The starting design was an antibody Fv that sat across two helical stretches of its target, the large ribosomal subunit protein uL24 from Thermococcus kodakarensis, with its CDR-H3 loop reaching between them.

The target sequence: MKLDMKQPRKQRKFLYNAPLHLRGKIMSAPLSKELREKYGVRNLPIRVGDKVKVMRGDFKGVEGKVVEVDLRRYRIHVEGVTHKKTDGTEVFYPLHPSNVMIVELNLEDEKREKIIERRAA

The starting Fv: VH: QVQLVQSGAEVKKPGASVKVSCKASGYTFTSYNLHWVRQAPGQGLEWMGYIRLSDGVTKYNEKFKGKATMTSDTSASTAYMELSSLRSDDTAVYYCARYIILLQVYDYWGQGTTVTVSS VL: DIVMTQSPSTLSASVGDRVTITCKASQSISKFVAWYQQKPGKAPKLLISDSSNLESGVPSRFSGSGSGTEFTLTISSLQPDDFATYFCQQTLRQAATFGQGTKLEIK

Backbone model:
Amino acid sequence: MKLDMKQPRKQRKFLYNAPLHLRGKIMSAPLSKELREKYGVRNLPIRVGDKVKVMRGDFKGVEGKVVEVDLRRYRIHVEGVTHKKTDGTEVFYPLHPSNVMIVELNLEDEKREKIIERRAA
Amino acid sequence: QVQLVQSGAEVKKPGASVKVSCKASGYTFTSYNLHWVRQAPGQGLEWMGYIRLSDGVTKYNEKFKGKATMTSDTSASTAYMELSSLRSDDTAVYYCARYIILLQVYDYWGQGTTVTVSS
Amino acid sequence: DIVMTQSPSTLSASVGDRVTITCKASQSISKFVAWYQQKPGKAPKLLISDSSNLESGVPSRFSGSGSGTEFTLTISSLQPDDFATYFCQQTLRQAATFGQGTKLEIK
């Protein structure tokens, strides 16, 4: 599923053409150390309602719930991660999943339970 | 309403075996793991193991390997635990409990089955 | 194995008192602890998950806190119905381990 980072043109073409079900898998983030120990998995696809910690960039250290997962742009929106546009309107600052870490799971997602059960077995 | 109903109390002699049942109702039986927990008289709670009801996979606390056997009949929404070669220190209340995998807690418990092993 | 140690073993208190029960883990377990209430002759009842999350139907006088190795269960105003034994459980690993219990006796 992952492109070779040494071939950036092929990576861009793959991401642009990827179908939505594959984009969901690409939109994974690492789990916190505590969650990795609890569930026995390193990464999960990000879901709306997960709590994440920003690990890089201007918002490093900010924690918030994921309010949107944008599969077209490969970006997520997180509570409290916003900036002002030139006209003063406050908008979400979009984050790439590789720059965040999941610190709490949305527990109301039954499909996620099955993923964890299968991988932990 | 979620409910776990266990079989009645048992009095056994050393060396015998016993099979405790746990009948579930009010939820999809195969969607949850079922754990067995024991409580010796005046003691705390001790995890014995579980059965994953979707496929029958079991995992035992090492202390109870060879002692306990956990099985199920999904058509009857019933789980079983058999204890073999009973000794007096197997005297306890045995609970079945529904497991919530994401929280790793027990949200519903059977009423318990008292097993007494005496000469 | 993660050992959970409760204190005190027995606690006597009067109706209306604030009581606190402590549970210590033998290693850091983040916030991953649950609390159960067990009345004589009955199965345990889940009160709290993830250190502080109150289960539905549990009275608001119950609260939990803690992270790492030390956790507390607090009853803010003790009621006669709260006479019971209380257990903590580590919820970091599927192989559950429980504290030895704290018996709460009403004076």

Every structure and every change in binding described here came from computation, with nothing measured at the bench. I'll mark the antibody's heavy and light chain residues with H: and L:, leave target residues without a prefix, and number each chain sequentially.

In the middle of the interface, H:I101, H:L102 and H:L103 lay against a patch formed by Y39, L107, E113 and E117. The backbone of H:L102 hydrogen-bonded to Y39, while H:Q104 and L:T91 both bonded to K38. On one flank, H:R52 rested on E117 and A121. On the other, L:S30, L:F32 and L:L92 covered the helix carrying E34, E37 and K38, and salt bridges joined L:K31 to E104 and L:R93 to E37. Each step mutated the running best, initially this design, and was judged against it.

The first step combined H:L53P with L:V33L, and predicted binding was unchanged. Neither position, one in CDR-H2 and the other in CDR-L1, held a consistent contact with the target before or after. H:L102 picked up contacts with R112 and I116 to no evident benefit, so the starting design stayed.

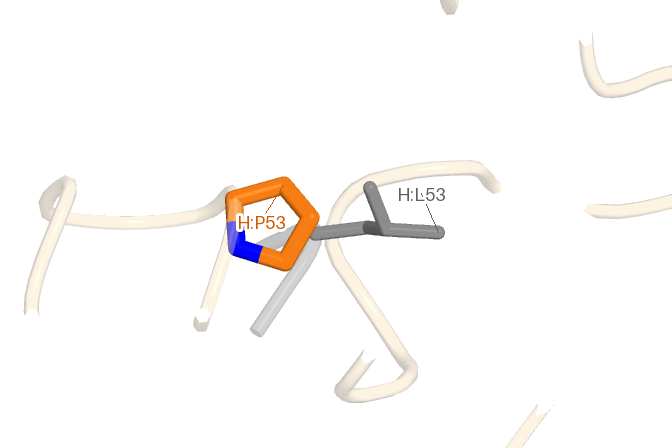
H:L53P is shown with no target residue near enough to draw, in the close-up scheme of gray for old side chains, orange for new ones and blue for the target. Each close-up shows one of several predicted models, with close polar atoms joined by dashes; the description keeps to bonds found in a majority of the models.

With H:S31D and H:R52K, the modelled interaction got weaker. Position H:31, in CDR-H1, engaged nothing either way. In CDR-H2, the arginine had leaned on E117 and A121, whereas the lysine only grazed E117 and A120. Lysine keeps the charge but lacks arginine's broad, flat end, and an added aspartate may have been unwelcome near an acidic surface. Either could have been responsible.

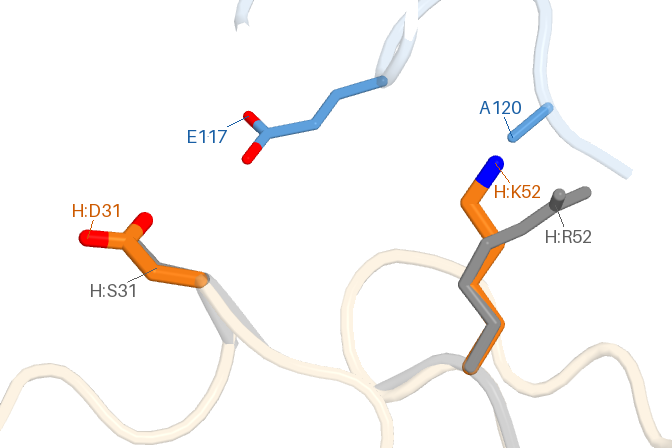
H:R52K and H:S31D appear with target E117 and A120, the old binder overlaid on the new pose.

Next came H:L103F and H:Q104D in CDR-H3, which greatly reduced predicted binding. The leucine had touched L107, and the glutamine had bonded to the backbone of K38. The mutant could not be placed reliably on the target, so there were no new contacts to interpret. Crowding by the ring and repulsion between aspartate and a backbone carbonyl were both possibilities.

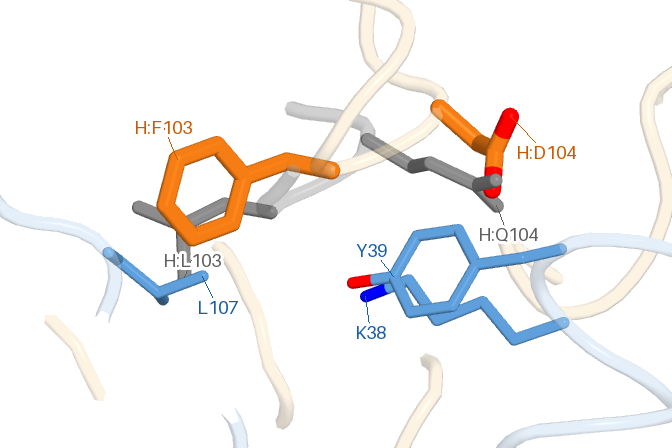
H:L103F and H:Q104D are shown with target K38, Y39 and L107.

The pair H:Y32K and L:Q94R was predicted to boost binding. Neither original residue had engaged the target consistently. Now the lysine in CDR-H1 formed a salt bridge with E113, and the arginine in CDR-L3 brushed I116, E117 and A120. Added positive charge plausibly suited the glutamates of this helix, although the two contributions could not be separated. Both mutations went into the running best.

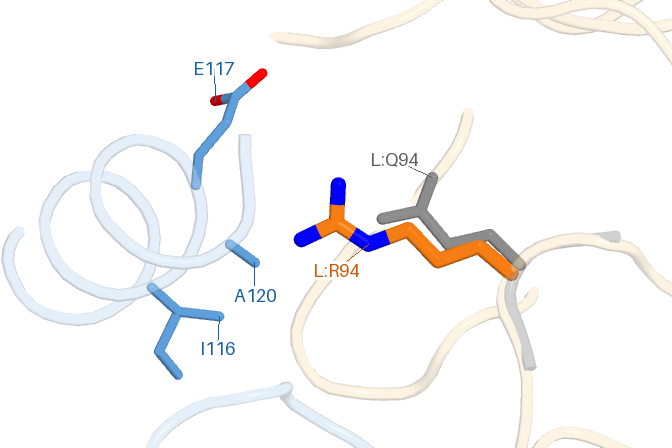
L:Q94R is shown with target I116, E117 and A120.

When the reversal H:K32Y was paired with H:Q104Y, predicted binding stayed level. The salt bridge to E113 disappeared, as did those made by L:K31 and L:R93. However, H:Y104 kept the bond to the K38 backbone and extended onto Y39, and L:D50 found a salt bridge with K38. Gains may have offset losses, and the running best kept its lysine and glutamine.

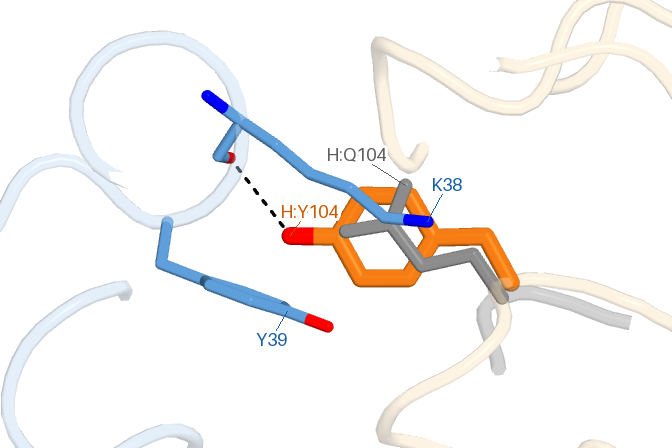
H:Q104Y appears alongside target K38 and Y39.

H:Q104L together with L:V33L probably weakened the modelled interaction. Leucine at H:104 still lay against K38 but had no polar group to bond with its backbone, and L:T91 lost its bond to K38 too, though new contacts formed elsewhere. Position L:33 again stayed out of the interface, which made the heavy chain mutation the likelier cause of this uncertain decline.

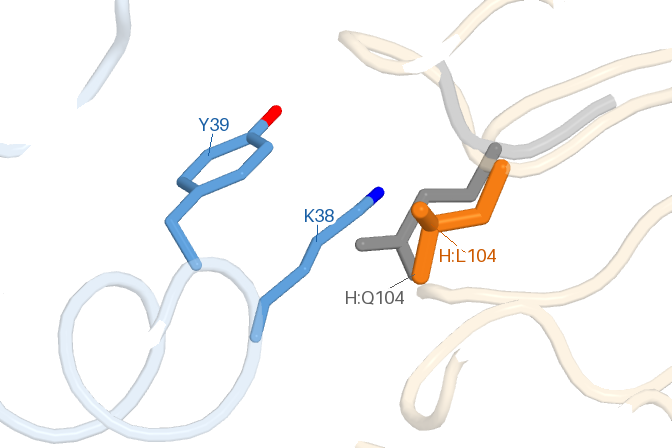
H:Q104L is drawn with target K38 and Y39.

A single mutation in CDR-L1, L:S30Y, improved predicted binding. The serine had reached only E34. The tyrosine lay along both E34 and E37 and hydrogen-bonded to E37. A glutamate offers a short hydrocarbon stem as well as a charged tip, and tyrosine seemed suited to both, with a ring for the stem and a hydroxyl for the carboxylate. This mutation was carried forward.

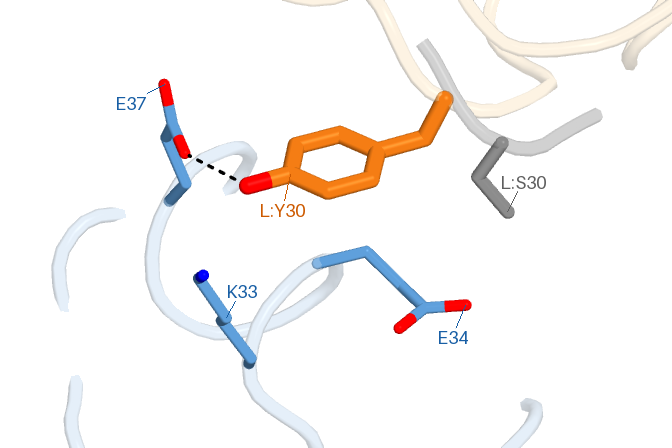
L:S30Y is shown with target K33, E34 and E37.

Back in CDR-H3, H:L102W left predicted binding unchanged. The leucine had contacted Y39, L107, R112 and E113. Tryptophan gave up the packing against Y39, reached L105 and I116, and bonded to the backbone of L107. Meanwhile, H:Q104 and L:T91 lost their hydrogen bonds to K38, so the wider footprint may have been paid for nearby. The leucine stayed.

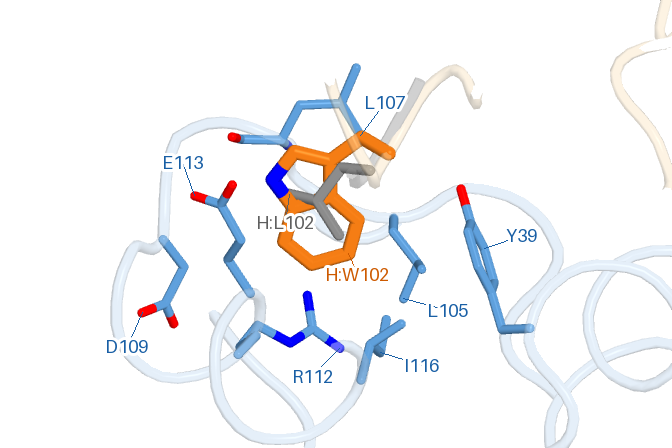
H:L102W appears among target Y39, L105, L107, D109, R112, E113 and I116.

At the same position, H:L102I also made no appreciable difference to the modelled interaction. Isoleucine's side chain touched just L107 and E113, but the backbone bond to Y39 survived, as it had with tryptophan. Taken together, these variants suggested that the site accepted hydrophobic side chains of quite different shapes.

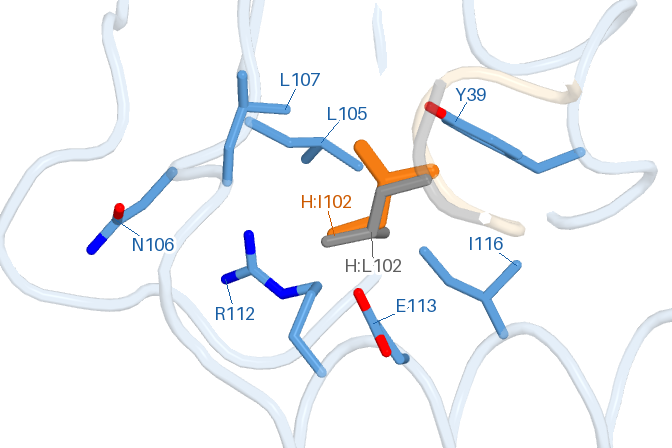
H:L102I is drawn with target Y39, L105, N106, L107, R112, E113 and I116.

Predicted binding held steady with H:L53P and L:T91S. The proline again made no lasting contact. In CDR-L3, position L:91 bonded to K38 through its backbone, which serine could do as readily as threonine, so the missing methyl group appeared dispensable. Neither mutation was kept.

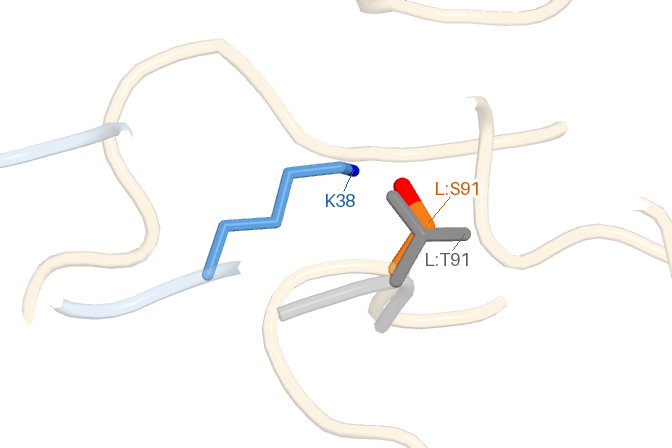
L:T91S is shown beside target K38.

H:Q104R was predicted neither to boost nor to diminish binding. Like glutamine, arginine lay against K38 and bonded to its backbone. Farther away, L:R94 gained bonds to the backbones of R119 and A120, while the salt bridges from H:K32 to E113 and from L:R93 to E37 were lost. It looked like an even exchange, and the running best stood.

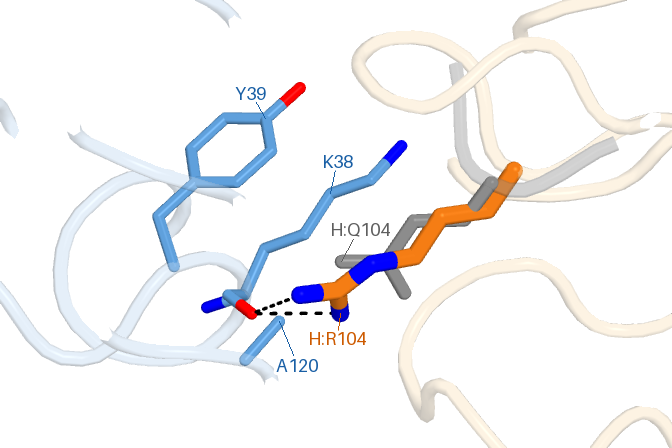
H:Q104R appears with target K38, Y39 and A120.

Two light chain mutations, L:Y30N and L:R94Y, reduced predicted binding. Asparagine at L:30 merely skimmed E34 and no longer reached E37, and tyrosine at L:94 lost the arginine's light contacts with I116, E117 and A120. This fitted the earlier sign that a short side chain at L:30 left useful surface uncovered, though removing the positive charge may also have mattered.

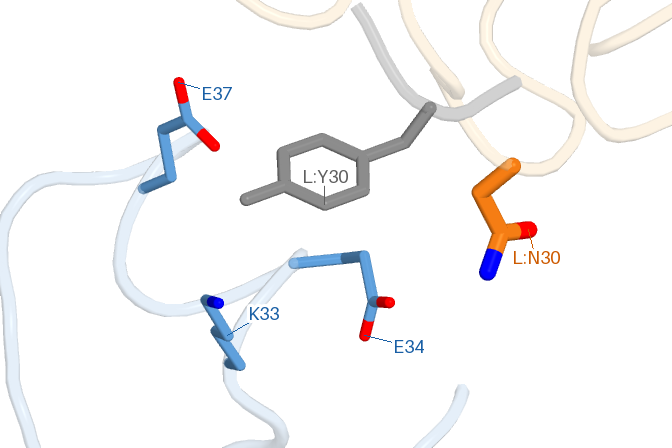
L:Y30N is drawn with target K33, E34 and E37.

After H:R52N in CDR-H2, the modelled interaction was about as strong as before. Arginine had rested against E117, and asparagine hydrogen-bonded to that residue instead. A positive charge therefore seemed unnecessary here. Some definite contact with E117 may have counted for more, which the earlier lysine had scarcely supplied. The arginine was retained.

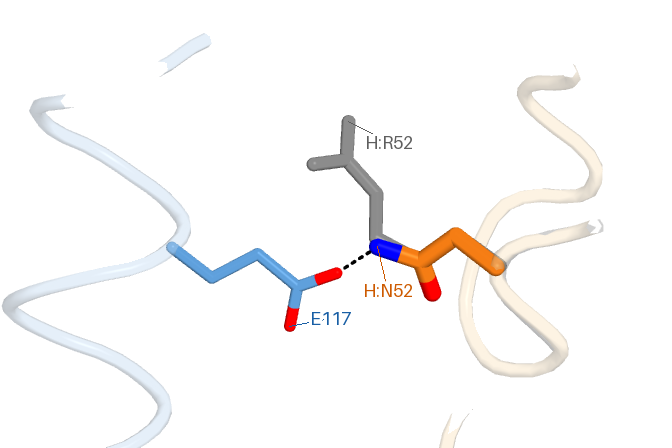
H:R52N is shown next to target E117.

Combining H:I100H with L:F32N left predicted binding where it was. Histidine in CDR-H3 had only the same glancing contact with E113 as isoleucine. In CDR-L1, phenylalanine had covered E34 and K38, and asparagine hydrogen-bonded to both while staying against K38. Those polar bonds may have made up for the missing ring and for some lost heavy chain contacts. Neither mutation was adopted.

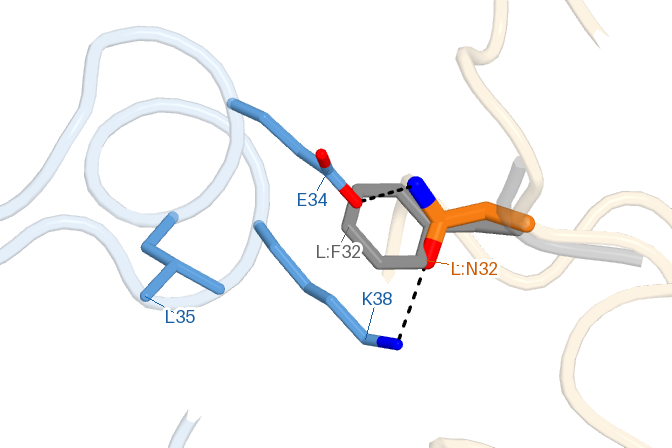
L:F32N appears with target E34, L35 and K38.

In CDR-L3, L:L92Y was predicted to diminish binding. Tyrosine preserved leucine's contacts with E37 and K38 and added a hydrogen bond to E37, while neighbouring L:R93 traded its salt bridge with E37 for a bond to that residue's backbone. That bridge had vanished in other steps without a net penalty, so the contacts did not clearly explain the result.

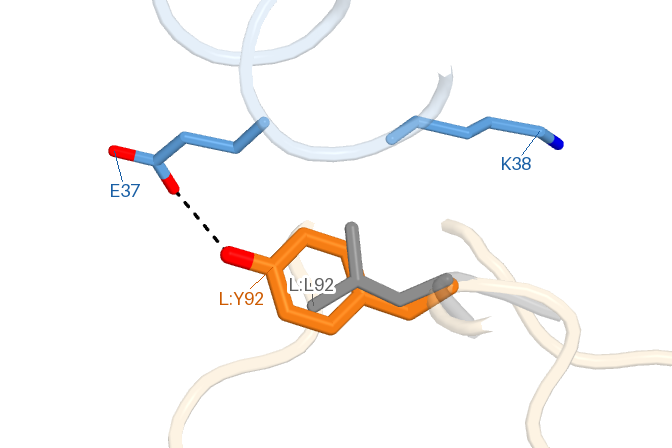
L:L92Y is shown with target E37 and K38.

The modelled interaction became much weaker with H:K32R and H:I101D. In the running best, the lysine had paired with E110 and E113, and the isoleucine had lain across E113 and E117. Neither replacement held on to the target, and the Fv shifted, losing the bond from H:L102 to Y39. Placing a carboxylate between two glutamates was the most plausible cause, although the aspartate was never tried alone.

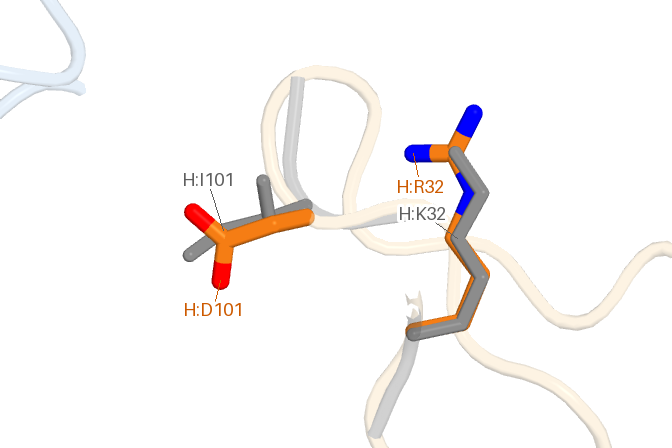
H:I101D and H:K32R are shown with the old binder overlaid on the new pose and no target residue near enough to draw.

H:N33D and H:I100F slightly improved predicted binding. Where isoleucine had hardly reached E113, phenylalanine settled against both L107 and E113. In CDR-H1, the aspartate gave up asparagine's hydrogen bond to E117 and put a like charge beside it, while H:S54 gained a bond to that glutamate. The extra packing may have outweighed an electrostatic cost, but neither mutation was isolated. Both entered the running best.

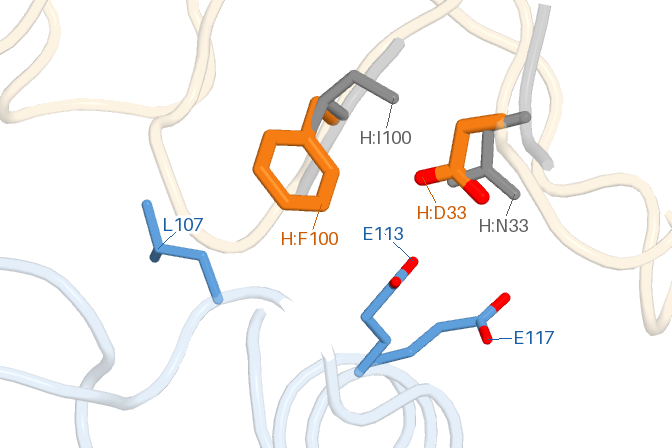
H:I100F and H:N33D appear with target L107, E113 and E117.

With H:S31H and L:F32K, predicted binding fell sharply. The serine had made only marginal contact with E113, whereas the phenylalanine had nestled against E34, L35 and K38. No dependable arrangement of the mutant complex emerged. Since asparagine had been tolerated at L:32, a positive charge beside K38 was a better suspect than loss of the ring alone, though the histidine could not be cleared.

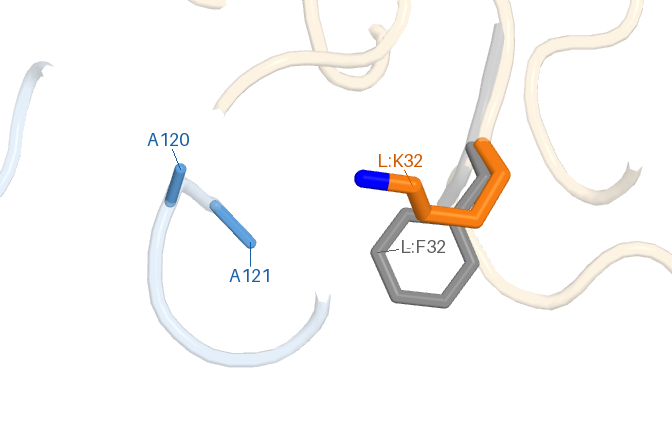
L:F32K is drawn with target A120 and A121, the old binder overlaid on the new pose.

On its own, H:L103D weakened the modelled interaction. This CDR-H3 position kept its backbone bond to K38 but lost its side chain contact with L107, and new contacts from H:L102 and L:R94 did not compensate. A charged group is costly to strip of water, and it presumably made a poor partner for the target's leucine. The mutation was dropped.

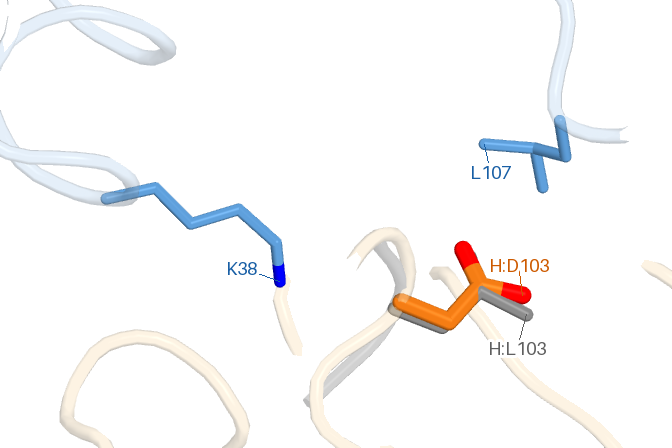
H:L103D is shown with target K38 and L107.

The best design overall thus carried H:Y32K, H:N33D, H:I100F, L:S30Y and L:Q94R. Its predicted binding was greatly improved over the start, and its interface was modelled with confidence.

Its sequence: VH: QVQLVQSGAEVKKPGASVKVSCKASGYTFTSKDLHWVRQAPGQGLEWMGYIRLSDGVTKYNEKFKGKATMTSDTSASTAYMELSSLRSDDTAVYYCARYFILLQVYDYWGQGTTVTVSS VL: DIVMTQSPSTLSASVGDRVTITCKASQSIYKFVAWYQQKPGKAPKLLISDSSNLESGVPSRFSGSGSGTEFTLTISSLQPDDFATYFCQQTLRRAATFGQGTKLEIK

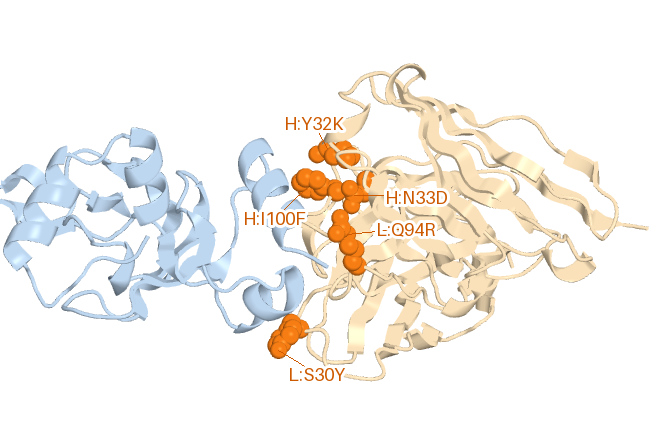
The whole final complex is shown with the target in pale blue, the binder in pale orange and the side chains that differ from the start as orange spheres.

So what did this target want from a binder? At the centre, the predictions favored a hydrophobic run from H:100 to H:103, covering L107 and the helix face from R112 to E117, with backbone bonds to K38 and Y39. Leucine, isoleucine and tryptophan all served at H:102. At H:104, glutamine, arginine and tyrosine, all able to donate a hydrogen bond, were accommodated beside K38.

On the light chain side, the clearest preference was for tyrosine at L:30, against E34 and E37. Leucine was favored over tyrosine at L:92, and an uncharged phenylalanine or asparagine fitted at L:32. Around the rim, the predictions favored partners for the target's glutamates. Lysine at H:32 and arginine at L:94 helped as a pair, arginine or asparagine at H:52 engaged E117, and L:K31 and L:R93 met E104 and E37.

The predictions argued against aspartate in the central loop, directly at H:103 and, from paired mutations, at H:101 and H:104. They also cast doubt on lysine at L:32, next to K38. Extra contacts alone were no guarantee of progress, and the favored designs kept the hydrophobic centre intact while matching the acidic surface around it.